The target is a bacterial SET domain-containing protein-lysine N-methyltransferase.

Target sequence: MIRVFEGIEVRSSDIEGVGVFAARRFEPGERILRFDHSDPLGPDRPQRPDLGEREVYVDQIAGGVQVYLPAPGRHVNSSCDPSARVRWDDGECWAVAYRVIEPGEEITVDYVIATHGEEAQECRCGASRCRGVIPGSVFDLGDAWLREYEPLMAEWFIRENLPEYLAMCDRLGIRPRV

Starting minibinder sequence: MKDRNYSELLFYYAVYYLLRRILRFVVDIFMEVIKSNGDDDREVARFIIEIYDFIKKEMREIRREIRRLRREAREEA

Structure prediction before any mutation:
Amino acid sequence: MIRVFEGIEVRSSDIEGVGVFAARRFEPGERILRFDHSDPLGPDRPQRPDLGEREVYVDQIAGGVQVYLPAPGRHVNSSCDPSARVRWDDGECWAVAYRVIEPGEEITVDYVIATHGEEAQECRCGASRCRGVIPGSVFDLGDAWLREYEPLMAEWFIRENLPEYLAMCDRLGIRPRV
Amino acid sequence: MKDRNYSELLFYYAVYYLLRRILRFVVDIFMEVIKSNGDDDREVARFIIEIYDFIKKEMREIRREIRRLRREAREEA
Repeated sequence: MIRVFEGIEVRSSDIEGVGVFAARRFEPGERILRFDHSDPLGPDRPQRPDLGEREVYVDQIAGGVQVYLPAPGRHVNSSCDPSARVRWDDGECWAVAYRVIEPGEEITVDYVIATHGEEAQECRCGASRCRGVIPGSVFDLGDAWLREYEPLMAEWFIRENLPEYLAMCDRLGIRPRV
Repeated sequence: MKDRNYSELLFYYAVYYLLRRILRFVVDIFMEVIKSNGDDDREVARFIIEIYDFIKKEMREIRREIRRLRREAREEA
């Protein structure tokens, strides 16, 4: 089933399940969609599998808060050659075009950029530079990846993983952003 | 059975969020220590990293347990 939102569509994806696709051209830096974090999981709001809620739609954000993502944000797939990036603007989380995105192209981010302390996952994104894996830590990536991705790391992620970030910066000769 | 798994989930969530708050505090202290540039401050920074590593390890194990309990709840539904 195709679901249409402002400038995007949710439909079947060659990467995984359903995906989010551009219904118009996006320029680099342009906001595509907001990840709605208004539904945090916790003691007063547990996940409800009896109501069809799925683990795959749970995301982790600053402070270790887990949120249950609604559509369309829940359907953004990972790619090792992402069309978009996650950007935090004034406390809100956006998918932002990382390059020109033409109508019909899939909106993807690289999940690894905000990942540390997790189990590695298989990646089947199909990109020519695909790693075959989403590592359990961004800090396990090779130097070329880290140089590309360091500017994309959120400030909260850097702060919460500061020892690893500083060690990476020292190894790569990067001036820390903190 | 369901109530039992729900109670365990609530417990692990509570512990996870508490550890997260403690970790934020530990990182705040680490930031202040690395700004100070003293010799004794290097020893303190090293100790703080040990605490940080311990908390990160415990949080990772708790997340693993939360995932297990979520999966078990889905399979019983």

Every structure and effect described here is a prediction, and none comes from measurement.

The first variant changes the binder's tyrosine 52 to valine and arginine 71 to histidine, both in helix 2. Predicted binding is weaker. Tyr52 packs against target Pro163 and hydrogen-bonds to Glu164 and the Glu160 backbone, bonds that a valine side chain cannot make. That loss may matter, but the variant has no reliable pose to confirm it.

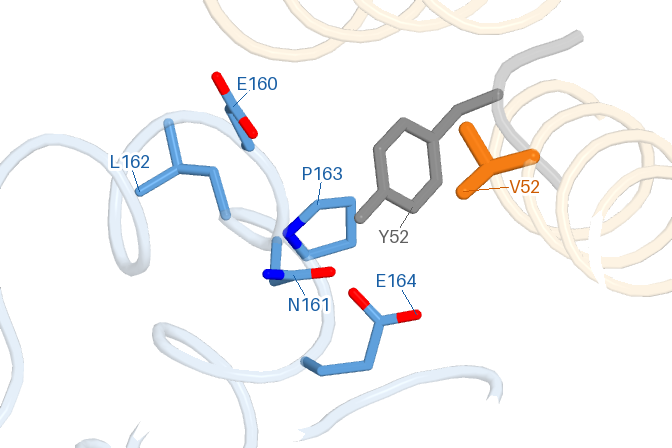
Tyrosine 52 to valine, with the old side chain gray, the new one orange and target residues Glu160 to Glu164 blue. Each close-up shows one of several predicted models, with close polar atoms joined by dashes; only those that persist from model to model count as bonds in the text.

Changing tyrosine 16 to histidine and methionine 31 to phenylalanine, in helix 1, has a negative predicted effect. Tyr16 hydrogen-bonds to target Gln60, and Met31 rests on target Leu162. The shorter histidine may not reach its partner, though the new pose is uncertain. The starting sequence remains the working design.

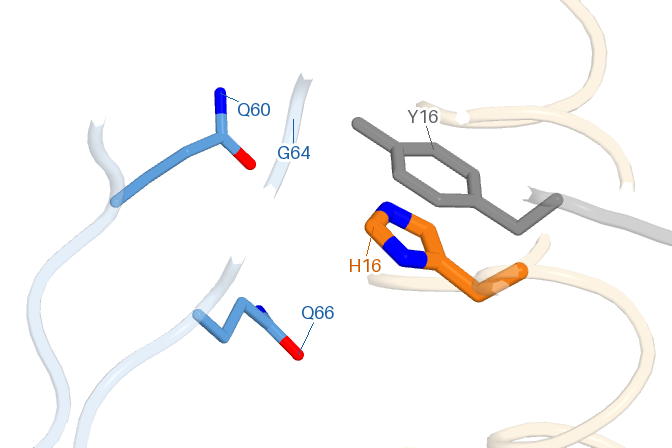
Tyrosine 16 to histidine, near target Gln60, Gly64 and Gln66.

With tyrosine 6 changed to lysine and arginine 20 to tryptophan, predicted affinity rises sharply. Position 6 makes no lasting contact either way. Trp20 gives up a salt bridge to target Glu160, but packs against that residue and still covers Gly63 and Gly64. Glycines leave backbone exposed, which plausibly suits a broad, flat ring. Both mutations enter the working design.

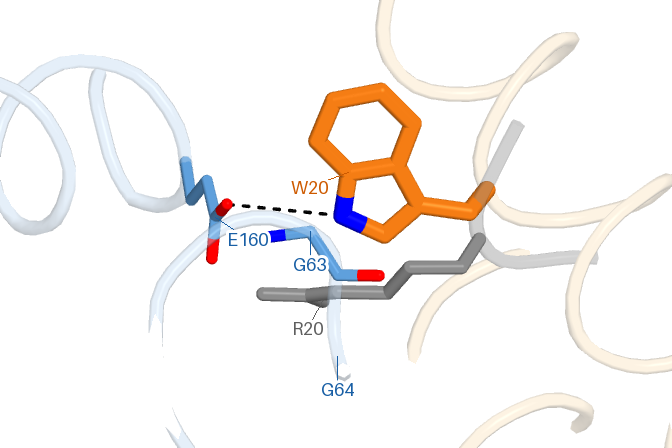
Arginine 20 to tryptophan, near target Gly63, Gly64 and Glu160.

Mutating tyrosine 13 to alanine and methionine 31 to tryptophan is predicted to diminish binding. Trp31 keeps target Leu162 and adds Val178, while Ala13 loses the tyrosine's packing on target Gly42 and Pro43. The added contact apparently fails to compensate.

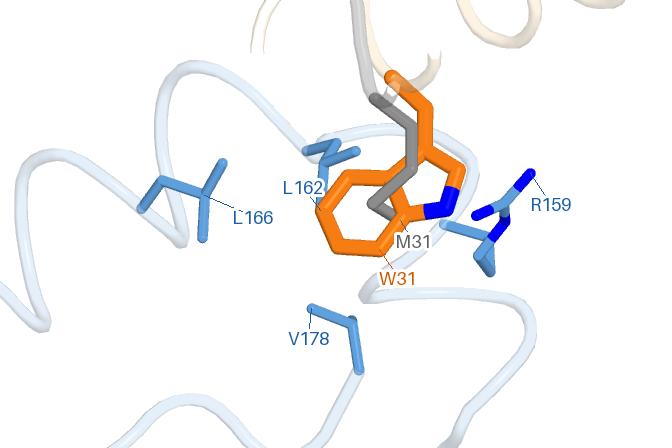
Methionine 31 to tryptophan, near target Leu162 and Val178.

Next come valine 27 to leucine, aspartate 28 to glutamine and arginine 63 to tyrosine. This variant is predicted to bind more tightly and becomes the working design. Position 27 shifts from target Leu162 to Glu160 and Pro163, and Tyr63 settles against target Gln66. Positions 28 and 63 lose salt bridges to target Arg159 and Glu118, respectively. Exposed charge pairs compete with water, so the new packing may be worth more.

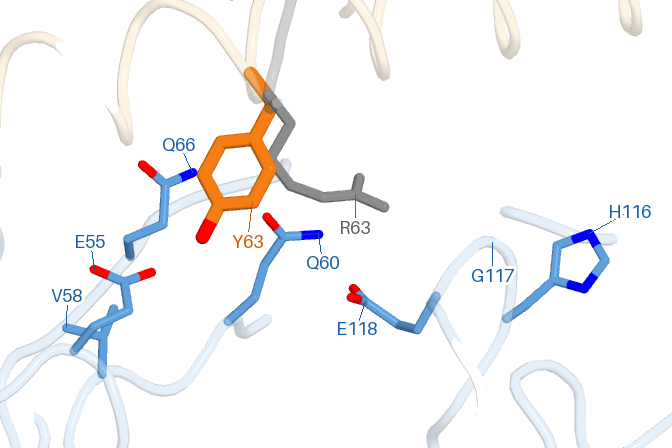
Arginine 63 to tyrosine, near target Gln60, Gln66 and Glu118.

Changing tyrosine 17 to glutamate and arginine 70 to glutamate makes predicted binding much weaker. Tyr17 only grazes the target, whereas Arg70 forms a salt bridge with target Glu55 and a hydrogen bond with Gln66. Reversing its charge could repel Glu55, though the variant cannot be placed reliably.

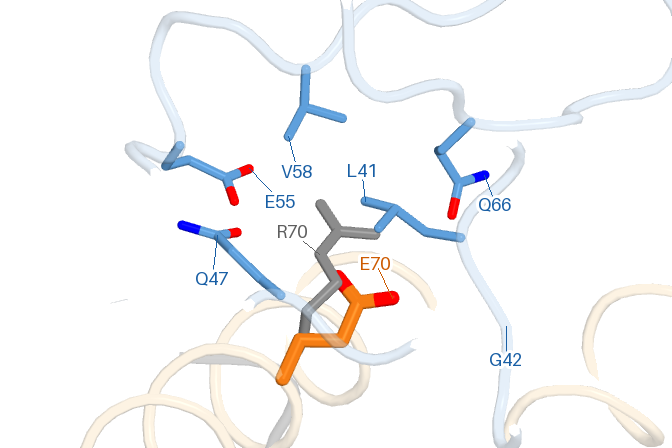
Arginine 70 to glutamate, overlaid on the earlier pose near target Gln47, Glu55 and Gln66.

For leucine 9 to valine, tyrosine 63 to leucine and arginine 71 to glutamate, the predicted effect is negative. Positions 9 and 71 are marginal to the interface here. Leu63 merely brushes target Gln66, where the tyrosine lay, suggesting that a ring fills this spot better.

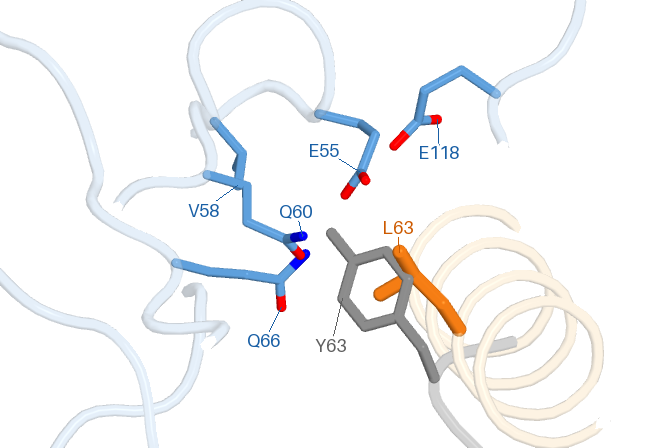
Tyrosine 63 to leucine, near target Gln60, Gln66 and Glu118.

When tyrosine 63 goes to phenylalanine and arginine 70 to glutamate, predicted affinity falls. Phe63 preserves the packing on target Gln66. Glu70 hydrogen-bonds to target Gln47 but loses Leu41, Glu55 and Gln66, making it the likelier cause.

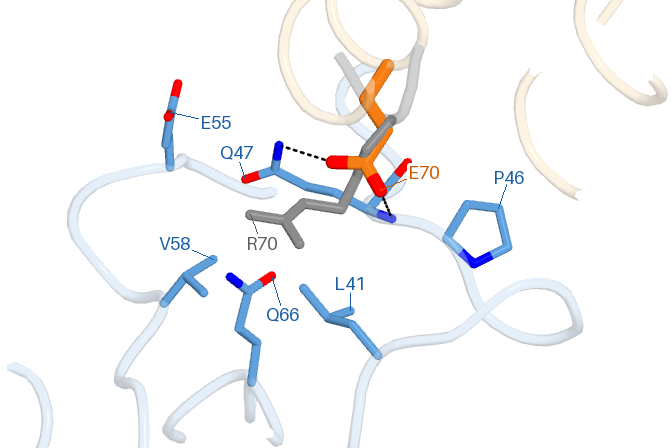
Arginine 70 to glutamate, near target Leu41, Gln47, Glu55 and Gln66.

A variant combining tryptophan 20 to phenylalanine, tyrosine 63 to histidine and arginine 70 to glutamine is predicted to bind more weakly. His63 still meets target Gln66, but the smaller Phe20 loses target Gly64, and Gln70 retains only target Gln47. Ring size at 20 and charge at 70 may both contribute.

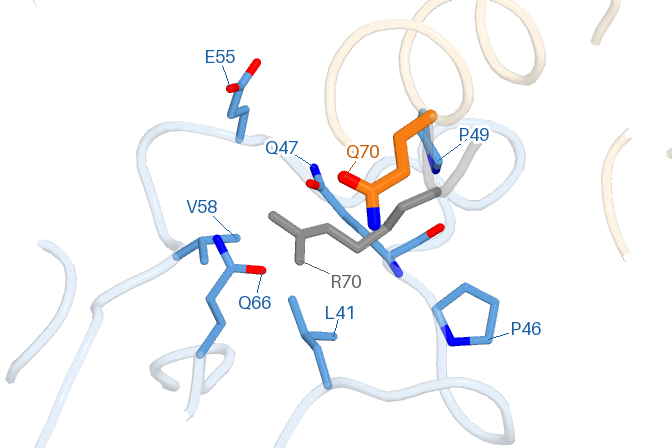
Arginine 70 to glutamine, near target Gln47, Glu55 and Gln66.

Together, leucine 10 to methionine, tyrosine 13 to methionine and tryptophan 20 to lysine are predicted to diminish binding. Both methionines stay against target Pro43. Lys20 restores the salt bridge to target Glu160, which again seems a poor trade for the large ring. Binder Arg70 also loses its bridge to target Glu55.

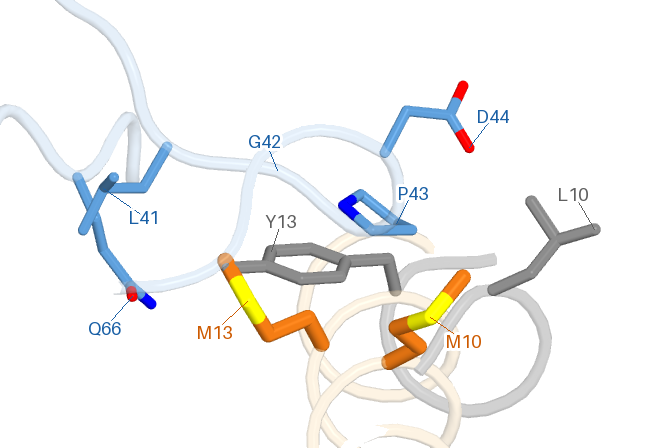
Tyrosine 13 to methionine and leucine 10 to methionine, near target Leu41, Gly42 and Pro43.

Pairing tyrosine 17 to glutamate with arginine 74 to glutamate has a positive predicted effect. Where Arg74 had no stable contact, Glu74 hydrogen-bonds to target Gln47 and the Glu55 backbone, and packs against Pro49, Arg54 and Glu55. Its carboxylate is a good hydrogen-bond acceptor and probably explains the gain, since Glu17 holds no steady contact. Both mutations join the working design.

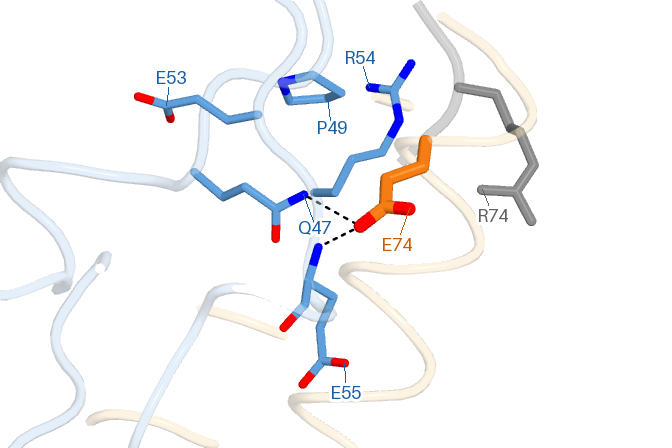
Arginine 74 to glutamate, with the old binder overlaid on the new pose near target Gln47, Pro49, Arg54 and Glu55.

Changing methionine 31 to glutamate and aspartate 53 to tyrosine leaves predicted binding about the same. Glu31 keeps target Leu162 and gains a salt bridge to Arg159, while Tyr53 removes a negative charge beside target Glu164. Both look helpful, so the contacts do not explain the result. Neither is kept.

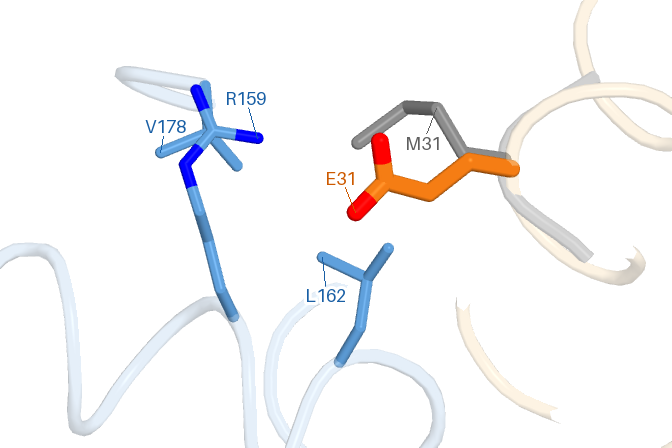
Methionine 31 to glutamate, near target Arg159 and Leu162.

With leucine 10 changed to isoleucine and arginine 70 to glutamate, predicted affinity falls steeply. No dependable pose emerges. Isoleucine branches nearer the backbone and might fit target Pro43 less well, but placing an acid beside target Glu55 is the more obvious suspect.

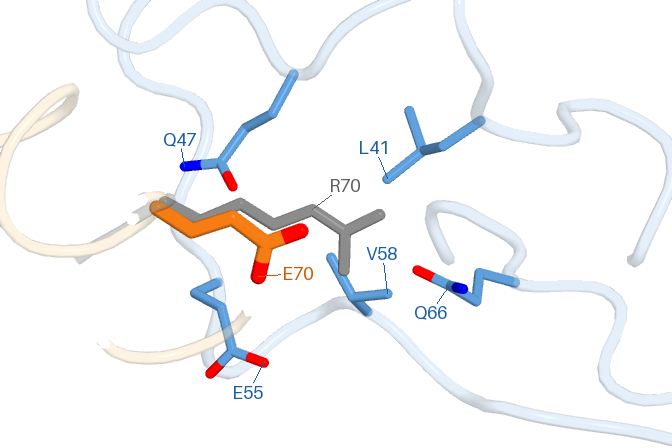
Arginine 70 to glutamate, superimposed on the earlier pose near target Gln47, Glu55 and Gln66.

Mutating phenylalanine 30 to leucine, tyrosine 63 to lysine and arginine 70 to glutamate has a strongly negative predicted effect. Leu30 keeps target Pro163 but loses Leu162 and Leu166. Lys63 trades ring packing for a hydrogen bond to target Gln60 and a salt bridge to Glu118. Glu70 loses target Glu55 and Gln66. These losses may add up.

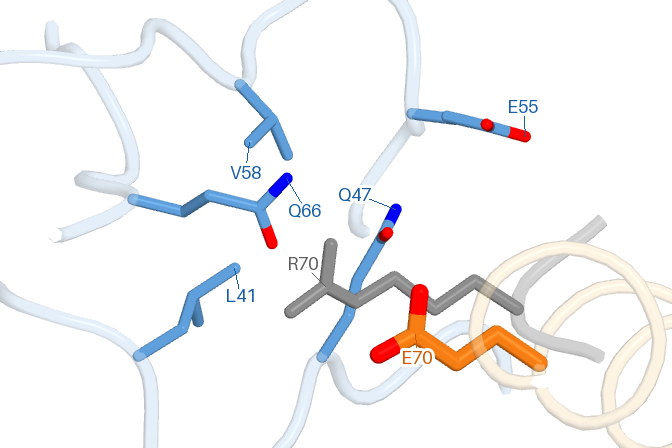
Arginine 70 to glutamate, among target Gln47, Glu55, Val58 and Gln66.

The variant carrying aspartate 53 to tyrosine and arginine 70 to glutamate is predicted to bind far more weakly. Its placement on the target is uncertain. Tyr53 was tolerated earlier, whereas every variant with Glu70 has fared worse, which points to the charge reversal.

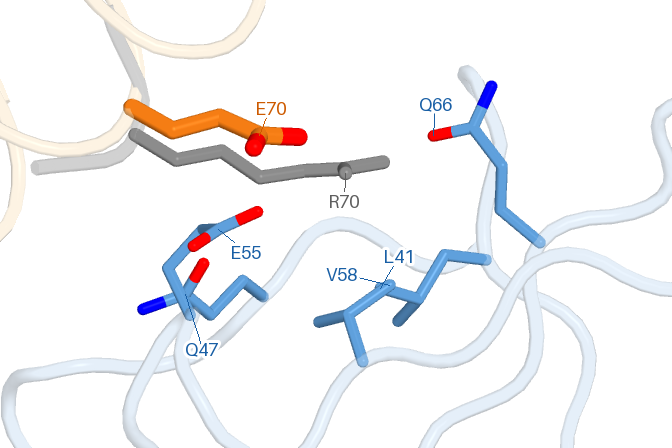
Arginine 70 to glutamate, laid over the earlier pose beside target Gln47, Glu55 and Gln66.

After changing phenylalanine 30 to leucine and lysine 35 to alanine, predicted affinity is essentially unchanged. Position 35 has no regular partner, and Leu30 again touches only target Pro163. The ring's contacts with target Leu162 and Leu166 therefore seem dispensable. The working design stays as it is.

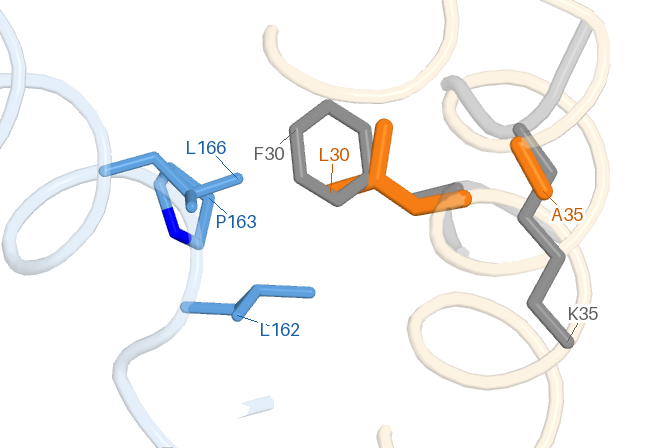
Phenylalanine 30 to leucine and lysine 35 to alanine, with target Leu162, Pro163 and Leu166.

Combining lysine 56 to glutamine, arginine 60 to leucine and alanine 73 to valine gives weaker predicted binding. Gln56 keeps a hydrogen bond to target Asn161 but exchanges the Glu160 backbone for His116. Leu60 still lies on target Gly117, and Val73 only skims target Pro49. The lost backbone bond may be responsible, or the removal of two positive charges facing an acidic surface.

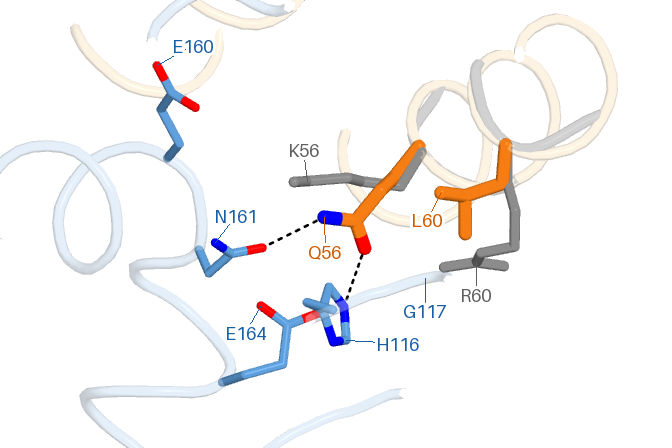
Lysine 56 to glutamine and arginine 60 to leucine, near target His116, Gly117, Glu160 and Asn161.

The best design overall carries Lys6, Glu17, Trp20, Leu27, Gln28, Tyr63 and Glu74, and its predicted binding is far stronger than that of the starting minibinder.

Final sequence: MKDRNKSELLFYYAVYELLWRILRFVLQIFMEVIKSNGDDDREVARFIIEIYDFIKKEMREIYREIRRLRREAEEEA

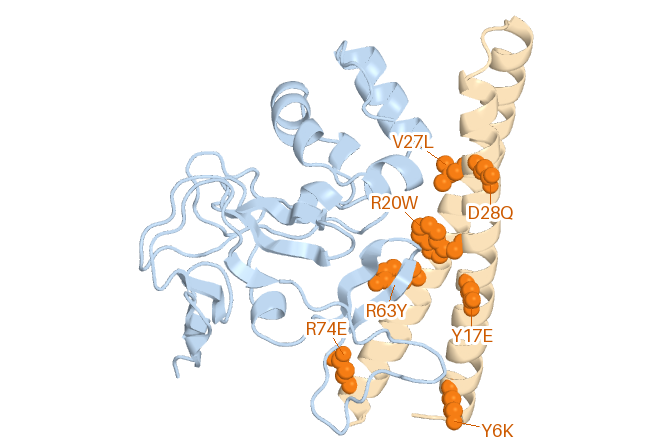
The final complex, with the target pale blue, the binder pale orange and side chains that differ from the start as orange spheres.

On helix 1, the predictions favor a large ring at position 20, where tryptophan covers target Gly63, Gly64 and Glu160. Binder Leu10 and Tyr13 pack around target Pro43, and Tyr16 supplies a hydrogen bond to target Gln60. Nonpolar side chains at binder positions 27, 30 and 31 meet the target stretch from Glu160 to Leu166, although 30 appears to tolerate leucine and 31 glutamate.

On helix 2, they favor keeping Tyr52 and Lys56, which both bond to the target's Glu160 backbone, along with a ring at 63 against target Gln60 and Gln66. Binder arginines 64, 67, 70 and 71 complement the acidic target residues Glu55, Glu118 and Glu119, while glutamate at 74 offers a hydrogen-bond acceptor to target Gln47 and the Glu55 backbone.

The clearest thing to avoid is an acid at binder position 70. Variants that replace the rings at 13, 16, 20, 52 or 63 also fare worse in the predictions, and an added salt bridge is no guarantee of improvement. Because every variant combines mutations, each of these single-position preferences remains an inference.